# Substitutions at the interface of a nanobody and a tRNA-binding domain

The nanobody covered a surface of strands and loops on the tRNA-binding domain of the phenylalanine–tRNA ligase beta subunit from *Syntrophus aciditrophicus*. On this surface, a stretch rich in lysine and arginine ran beside hydrophobic side chains and a helical glutamate.

Target sequence: GPSFSNVVVARIIALRRHPNADKLSLCEVTTGDETLPIVCGAPNIHVGDVVPLARIGAEIPGGYTIKRSKIRGELSEGMLCSEEELGIGEDTTGVMILPPNLPLGEDLA

Starting nanobody sequence: QVQLVESGGGLVQAGGSLRLSCAASGFINLIQAVYWYRQAPGKEREWVAAIIRFNGVTEYADSVKGRFTISRDNAKNTVYLQMNSLKPEDTAVYYCYVNEGDEYWGQGTQVTVSA

Backbone model:
Amino acid sequence: GPSFSNVVVARIIALRRHPNADKLSLCEVTTGDETLPIVCGAPNIHVGDVVPLARIGAEIPGGYTIKRSKIRGELSEGMLCSEEELGIGEDTTGVMILPPNLPLGEDLA
Amino acid sequence: QVQLVESGGGLVQAGGSLRLSCAASGFINLIQAVYWYRQAPGKEREWVAAIIRFNGVTEYADSVKGRFTISRDNAKNTVYLQMNSLKPEDTAVYYCYVNEGDEYWGQGTQVTVSA
Repeated sequence: GPSFSNVVVARIIALRRHPNADKLSLCEVTTGDETLPIVCGAPNIHVGDVVPLARIGAEIPGGYTIKRSKIRGELSEGMLCSEEELGIGEDTTGVMILPPNLPLGEDLA
Repeated sequence: QVQLVESGGGLVQAGGSLRLSCAASGFINLIQAVYWYRQAPGKEREWVAAIIRFNGVTEYADSVKGRFTISRDNAKNTVYLQMNSLKPEDTAVYYCYVNEGDEYWGQGTQVTVSA
């Protein structure tokens, strides 16, 4: 089974280009209960996409714990995950895009 | 607390190559974003390269683009800076840096490029 925790269903509700980094986006991501700022470098995301969000404190494969961070000067309160990062597939080219009907906030583990 | 340890610096002739390593110790992983900075004598510390989690999204300062490559080995919790086609102006102390809960700097590794 998956070796991750505290990864939930979320939706991207806004995207802007990072002011200091051409390959990065500033995302506003909702879990249904809250909206969080996330810095993301994936090329494949759009407003409305449903995605796996590793919240602060999430454990993901490789023994990693997600922490609040600043990425090129912008606050990030979580991480949007790829299939490879969650250990459930081999796709490394972008964020995993989930079926749009999944309930926001649902624990994916 | 994270302690970051750089290694791989040294003396090399112009046109040569070096590979720097940044390893974390303590309770933190080098996963979200890791940066290399450098500081030449008498100059301000300057950003060199960054690797952000997610398919190895990387960014470089213009002065090193095409010559330096940052990479990550997730299994070893180690970030590398491969420096090719080195120039005397690359001479500096190189530092790795992370901002994960707090700011962490390594102690630095000296790179000296002779003409």

Residues were numbered sequentially along each chain, not by an antibody scheme. Of the binder's recognition loops, CDR1 lay against target Y64, S69, I71 and R72, and CDR3 met target R68 and K70. CDR2 reached from target A21, K23 and L24 across to M79 and E85.

All structures and all effects of sequence changes were computed, not measured. Each design was built on and compared with the reference, the best design up to that point.

## 1. E59→L + N99→R

In the starting nanobody, E59 of CDR2 rested against target A21, and N99 of CDR3 against target K70. The double substitution ranked worse, and no reliable binding pose emerged. Removing an acid and adding a base plausibly suited this positively charged surface poorly, although the effects were not separated.

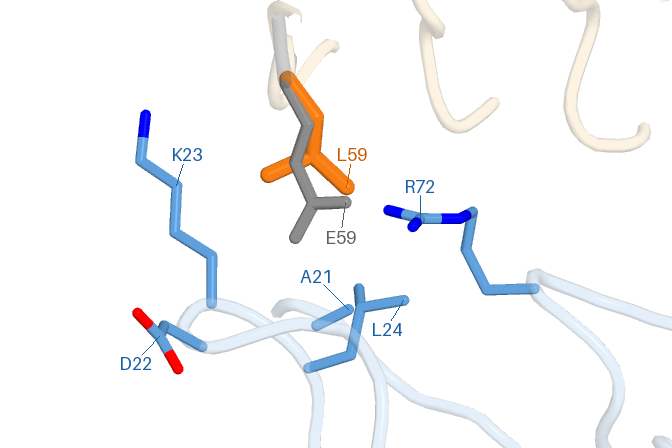
Binder E59→L laid onto the reference pose, with the old side chain in gray, the new one in orange and target A21, D22, K23, L24 and R72 in blue. Each close-up shows one of several predicted models, with close polar atoms joined by dashes; a bond that most other predictions lack is treated as absent in the text.

## 2. G101→D

Binder G101 in CDR3 formed a backbone-to-backbone hydrogen bond with target R68. Aspartate was computed to be favorable, and this design became the reference. D101 kept the bond and added packing against target K67. A short acidic side chain probably complemented the basic neighborhood without disturbing the main-chain pairing.

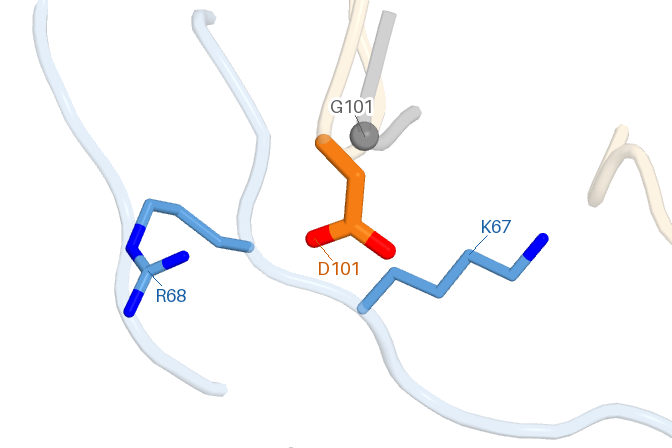
Binder G101→D beside target K67 and R68.

## 3. Y35→W + V57→L

Binder Y35 in CDR1 lay against target R72 and hydrogen-bonded to the backbone of target K70 and R72, while V57 in CDR2 touched target K23. The design with both residues enlarged underperformed by a wide margin in silico and could not be placed with confidence. Crowding at either site was a possible cause.

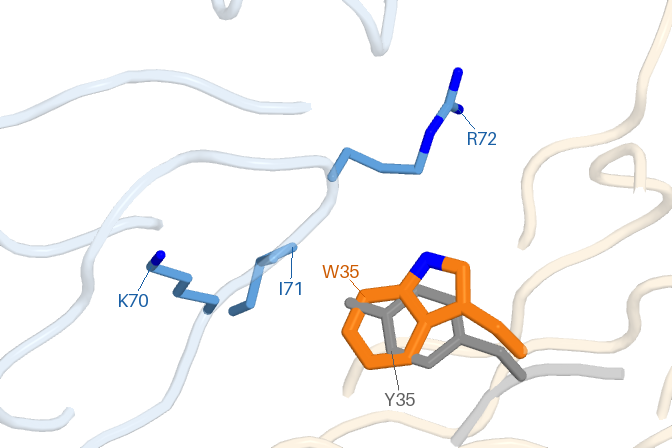
Binder Y35→W beside target K70, I71 and R72.

## 4. E59→W

In the reference, binder E59 contacted target A21 and hydrogen-bonded to the backbone of target D22 and K23. Tryptophan alone was predicted to be strongly deleterious. No dependable pose remained, but the bulky ring was probably a poor replacement for a polar group fitted against this target loop.

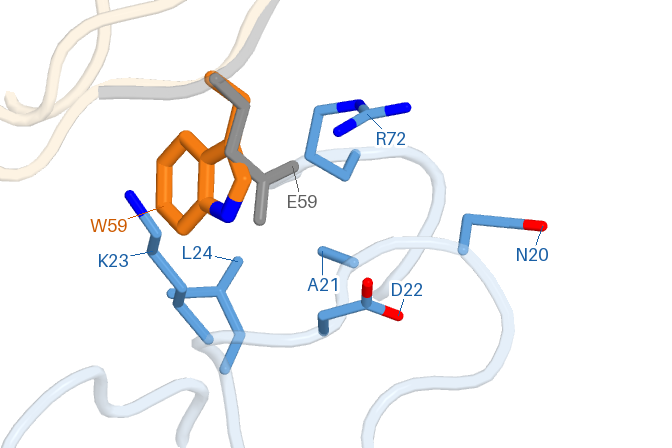
Binder E59→W laid onto the reference pose near target N20 to L24 and R72.

## 5. R53→W + N99→S + E100→D

Binder R53 in CDR2 formed a salt bridge with target E85. In CDR3, N99 packed against target K70 and paired with its backbone, and E100 lay against target K67. The combination ranked far worse. Its binding geometry was uncertain, and with both loops altered, the loss could not be assigned to any one substitution.

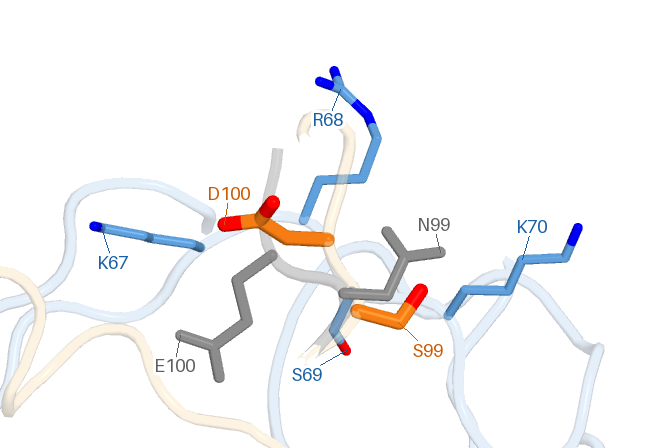
Binder N99→S + E100→D laid onto the reference pose near target K67, R68, S69 and K70.

## 6. Y35→W + T58→S

Binder Y35 engaged target K70 and R72, and the backbone of T58 in CDR2 hydrogen-bonded to target K23. Replacing both was expected to reduce affinity, and the modelled complex was unreliable. Because serine can offer the same backbone bond, suspicion fell on the tryptophan shared with design 3.

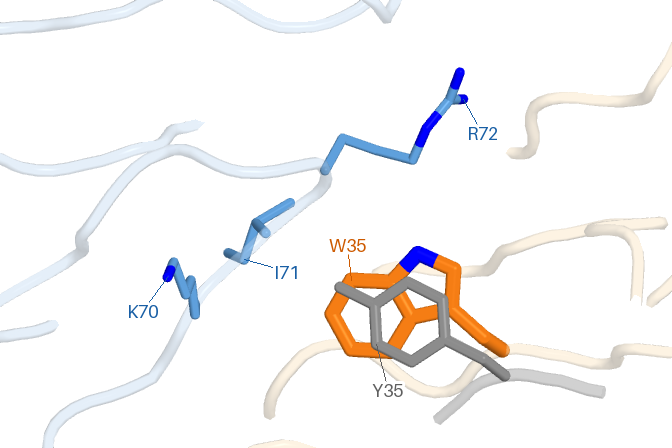
Binder Y35→W with target K70, I71 and R72.

## 7. Y35→F + A50→W

Binder Y35 lay against target R72 and bonded to the adjoining backbone, whereas A50 in CDR2 only grazed that arginine. The pair was computed to be unfavorable and gave no trustworthy pose. Loss of the tyrosine hydroxyl, added bulk beside the arginine, or both could have been responsible.

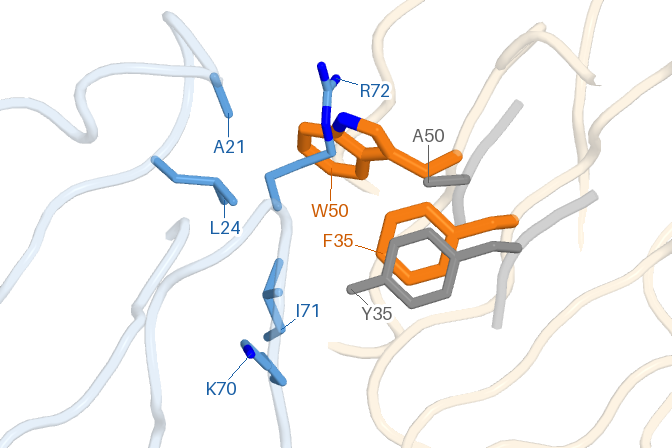
Binder Y35→F + A50→W near target A21, L24, K70, I71 and R72.

## 8. N29→Y

Binder N29 in CDR1 made only glancing contact with target Y64, T65 and K67. Tyrosine was predicted to be neutral and was not carried forward. Y29 packed against target T65 and K67, binder L30 and V57 reached target M79 and G41 respectively, and binder D101 gained a salt bridge with target K67. The contacts did not explain why these additions brought no benefit.

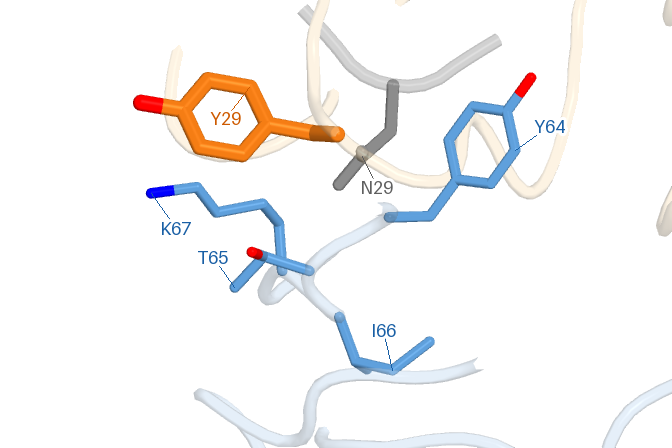
Binder N29→Y beside target Y64, T65, I66 and K67.

## 9. F27→K + N99→P

Binder F27 in CDR1 brushed target K67, and N99 paired with the backbone of target K70. This design underperformed in silico, with no well-defined placement on the target. Proline lacks an amide hydrogen and restricts the main chain, so it may have disrupted the pairing. The new lysine may also have been repelled by target K67.

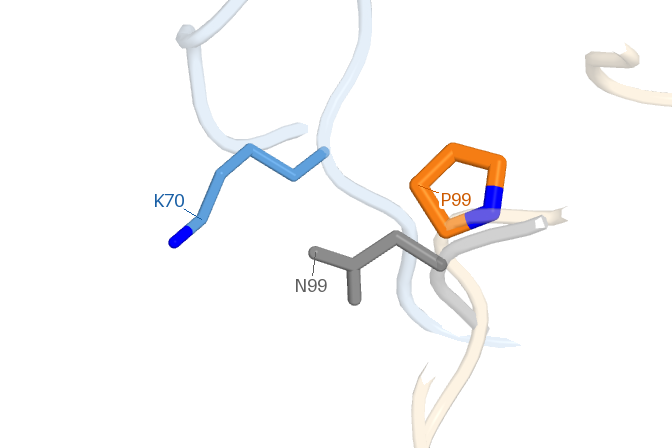
Binder N99→P beside target K70.

## 10. Y35→W + R53→K

Binder Y35 bonded to the backbone of target K70 and R72, and R53 paired with target E85. A large loss of affinity was predicted, and the pose was left in doubt. Lysine preserved the positive charge, while every design containing W35 had ranked below its reference. This suggested too little room for tryptophan there, although it was never tested alone.

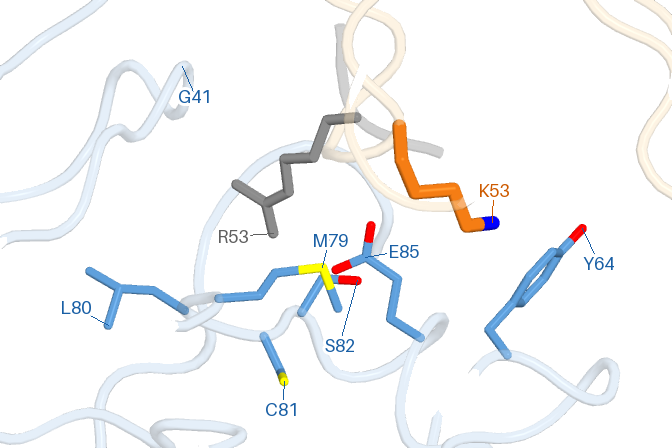
Binder R53→K near target G41, Y64, M79, S82 and E85.

## 11. Y35→F + E100→I

Binder Y35 supplied hydrogen bonds and packing around target K70 and R72, and E100 rested on target K67. The design ranked about level with the reference, which was retained. F35 lost the hydrogen bonds but packed against target I71 and R72, and I100 still touched target K67. Binder N29, Q32 and V57 gained contacts with target Y64, K67 and G41, respectively. The hydroxyl thus appeared dispensable in this setting, making A50→W the likelier liability in design 7.

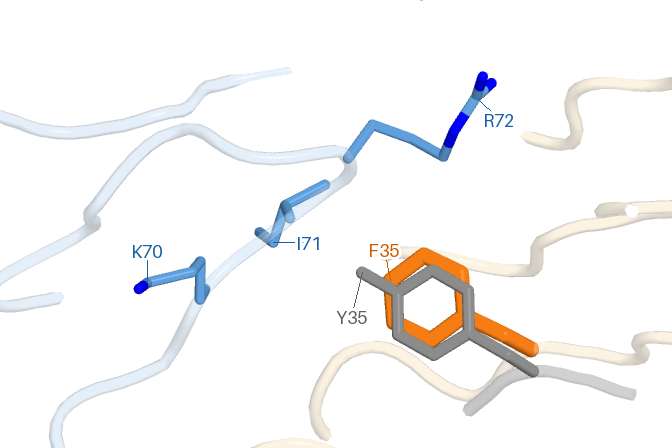
Binder Y35→F beside target K70, I71 and R72.

## 12. I31→L + N99→S + E100→D

Binder I31 in CDR1 had no consistent partner on the target, whereas N99 and E100 contacted target K70 and K67. The substitutions were predicted to be deleterious and yielded no convincing pose. Design 5 had shared N99→S + E100→D, which suggested that shortening both side chains weakened the fit of CDR3.

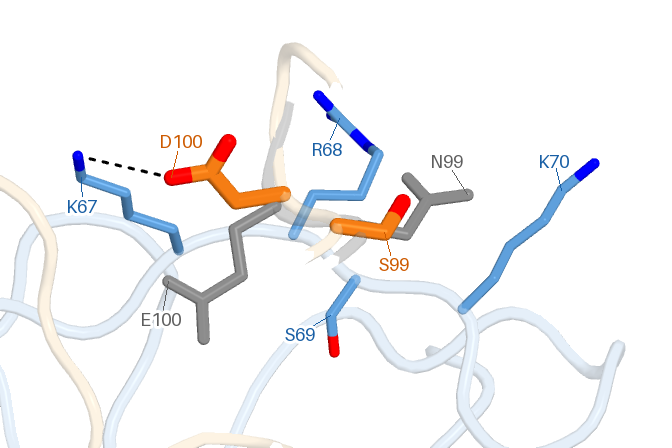
Binder N99→S + E100→D beside target K67, R68, S69 and K70.

## 13. I31→Q + N99→Y + D101→Q

Binder I31 made no stable contact, N99 paired with target K70, and D101 touched target K67 while bonding to the backbone of target R68. The result was computed to be highly unfavorable, and its interface could not be defined. Losing the acid gained in design 2 may have contributed, as may the large ring at binder position 99.

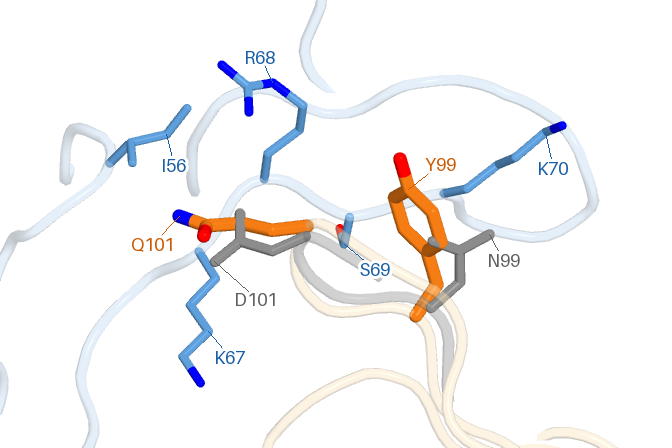
Binder N99→Y + D101→Q laid onto the reference pose near target I56 and K67 to K70.

## 14. Q32→W + F54→I

Binder Q32 in CDR1 hydrogen-bonded to target S69 and the backbone of target K67, while F54 in CDR2 lightly touched target E85. The design fell far below the reference in silico and lacked a credible pose. Exchanging a bonded amide for a bulky ring was a plausible cause, but an effect of I54 could not be excluded.

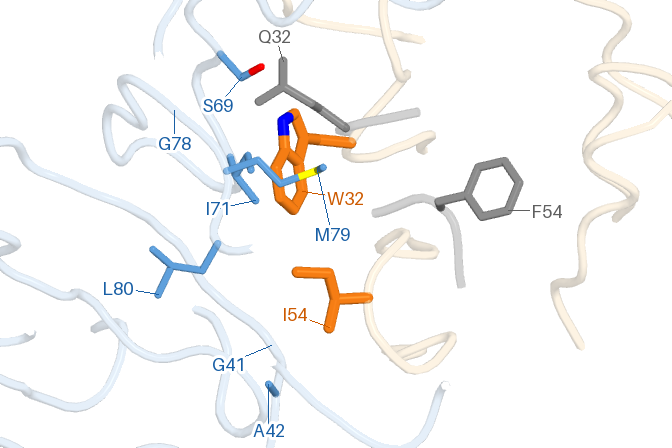
Binder Q32→W + F54→I near target G41, A42, S69, I71 and M79.

## 15. N29→G + D101→T

Binder N29 skimmed target Y64, T65 and K67, and D101 engaged target K67 and R68. These substitutions were expected to reduce affinity sharply, and no reliable arrangement was found. As in design 13, an acid was removed from beside basic target residues. Glycine may additionally have loosened CDR1.

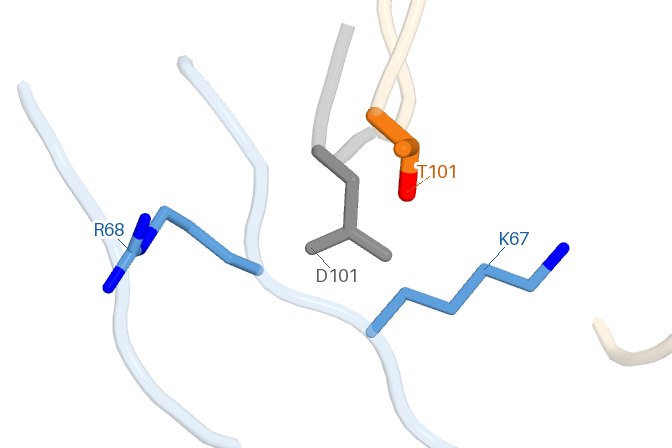
Binder D101→T beside target K67 and R68.

## 16. I31→L + R53→W + G56→R

Neither binder I31 nor G56 in CDR2 contacted the target consistently, while R53 held the salt bridge with target E85. The design ranked far better and became the reference, carrying these substitutions together with D101.

The pose shifted. W53 packed against target Y64 and M79, R56 formed a salt bridge with target E84, and L31 just reached target Y64. Binder L30 gained a backbone pairing with target G63 and F54 met target M79, while binder A33 lost contact with target I71. The aromatic ring probably covered hydrophobic surface while the new arginine took over charge pairing, although no substitution was isolated. The poor ranking of design 5 therefore did not reflect a general intolerance of W53.

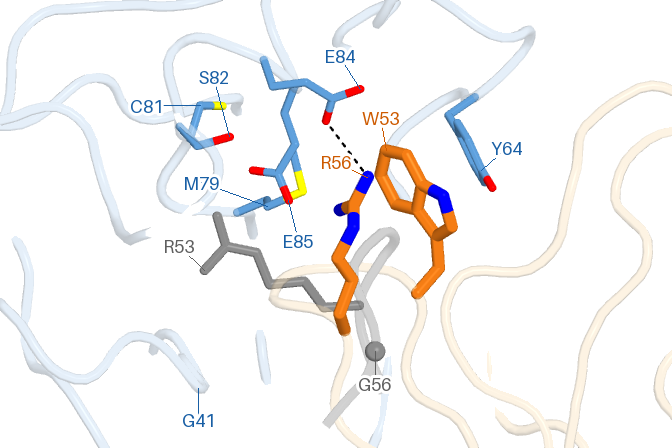
Binder R53→W + G56→R near target G41, Y64, M79, E84 and E85.

## 17. N99→S + E100→D + E103→G

In the new reference, binder N99 still packed against and paired with target K70, and E100 touched target K67. E103 in CDR3 had no steady partner. The set was predicted to be neutral and was not kept.

S99 and D100 both hydrogen-bonded to target S69, S99 also bonded to the backbone of target K70, and D100 stayed against target K67. Binder L31 and F54 gained packing on target Y64 and E85, but binder L30 lost its bond to target G63. Gains and losses may have cancelled.

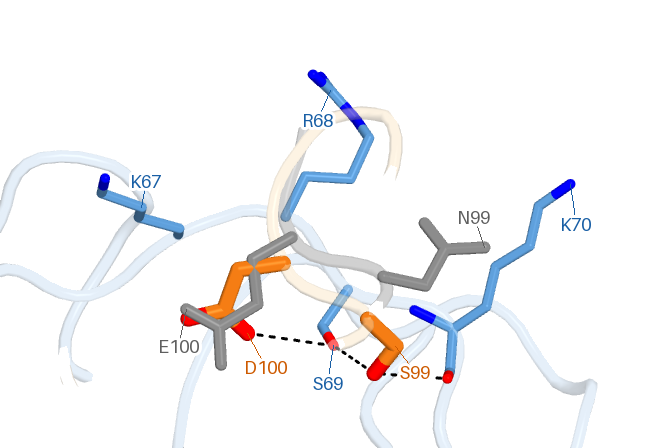
Binder N99→S + E100→D with target K67, R68, S69 and K70.

## 18. N99→S + E100→D

Binder N99 and E100, which contacted target K70 and K67, were replaced with E103 left intact. This design underperformed the reference in silico. S99 only grazed target S69 and K70, D100 remained against target K67, and the bond from binder L30 to target G63 was again lost. A weaker hold on target K70 was a likely contributor. Comparison with design 17 indicated that E103→G offset the penalty, presumably indirectly, since G103 had made no steady contact.

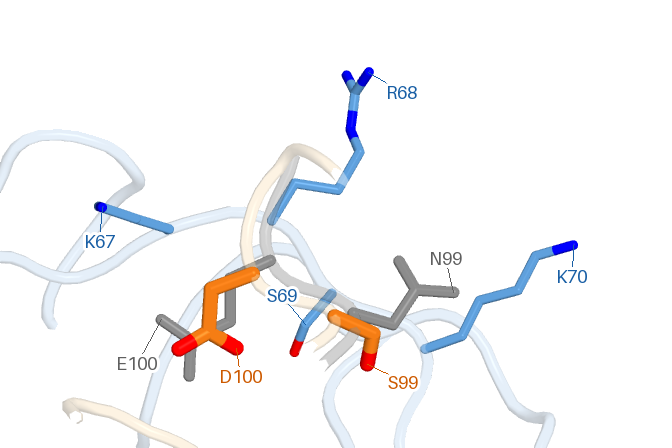
Binder N99→S + E100→D near target K67 to K70.

## 19. F54→G + E100→D

Binder F54 lay against target Y64, I66 and M79 in the reference, and E100 against target K67. The pair was predicted to be beneficial, and the design became the reference.

G54 made no lasting contact, while D100 kept its packing and hydrogen-bonded to target S69. The backbone of binder F27 bonded to target K67, and binder N29 and L31 settled against target Y64 as contacts with target T65 and G63 were lost. Removing the phenyl ring may have let CDR1 and CDR2 reseat. The D100 bond had also appeared in design 17 without a net gain, and neither substitution could be credited alone.

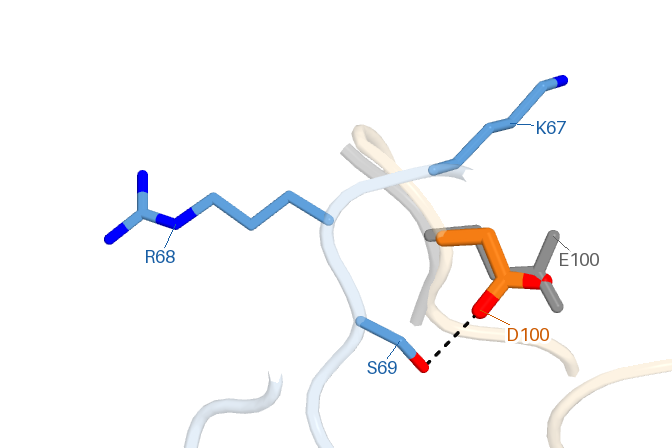
Binder E100→D beside target K67, R68 and S69.

## The resulting design and the preferences of the target

Design 19 was the best overall. It carried I31→L + R53→W + F54→G + G56→R + E100→D + G101→D, ranked far better than the starting nanobody and had a confidently predicted interface.

Final sequence: QVQLVESGGGLVQAGGSLRLSCAASGFINLLQAVYWYRQAPGKEREWVAAIIWGNRVTEYADSVKGRFTISRDNAKNTVYLQMNSLKPEDTAVYYCYVNDDDEYWGQGTQVTVSA

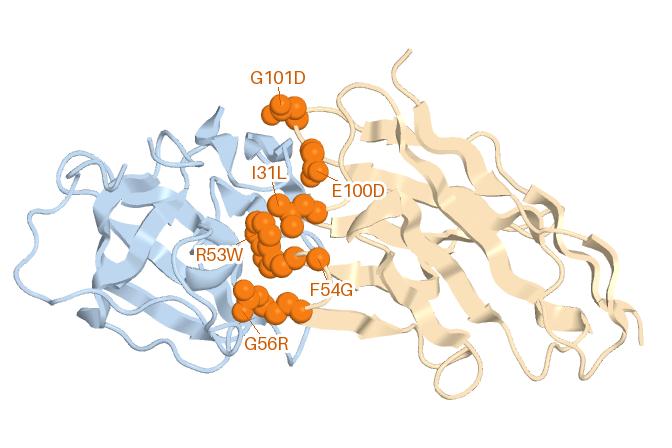
The whole final complex, with the target in pale blue, the binder in pale orange and side chains that differ from the start as orange spheres.

Along the basic stretch from target K67 to K70, the predictions favored an acidic CDR3 that paired with the target backbone through binder N99 and D101. Aspartate at 101 was the only retained substitution shown to help by itself, while position 100 accommodated glutamate, aspartate or isoleucine.

Around target Y64, I71 and M79, the predictions favored hydrophobic cover with a positive charge nearby. In the final complex, binder L31 lay on target Y64, and W53 packed against target I71 and M79 while bonding to the backbone of target V39. Binder R56 now paired with target E85, and position 54 needed no side chain.

Unchanged residues carried much of the remaining interface. Binder Y35, W47 and I52 surrounded target R72, binder E59 formed a salt bridge with it, and binder Q32 bonded to the backbone of target K67. Position 35 appeared to suit a ring the size of tyrosine or phenylalanine.

The predictions argued against tryptophan at binder position 59 and, on the weaker evidence of combined substitutions, at 32, 35 and 50. With the same caveat, they favored keeping asparagine at 99 and the negative charge at 101.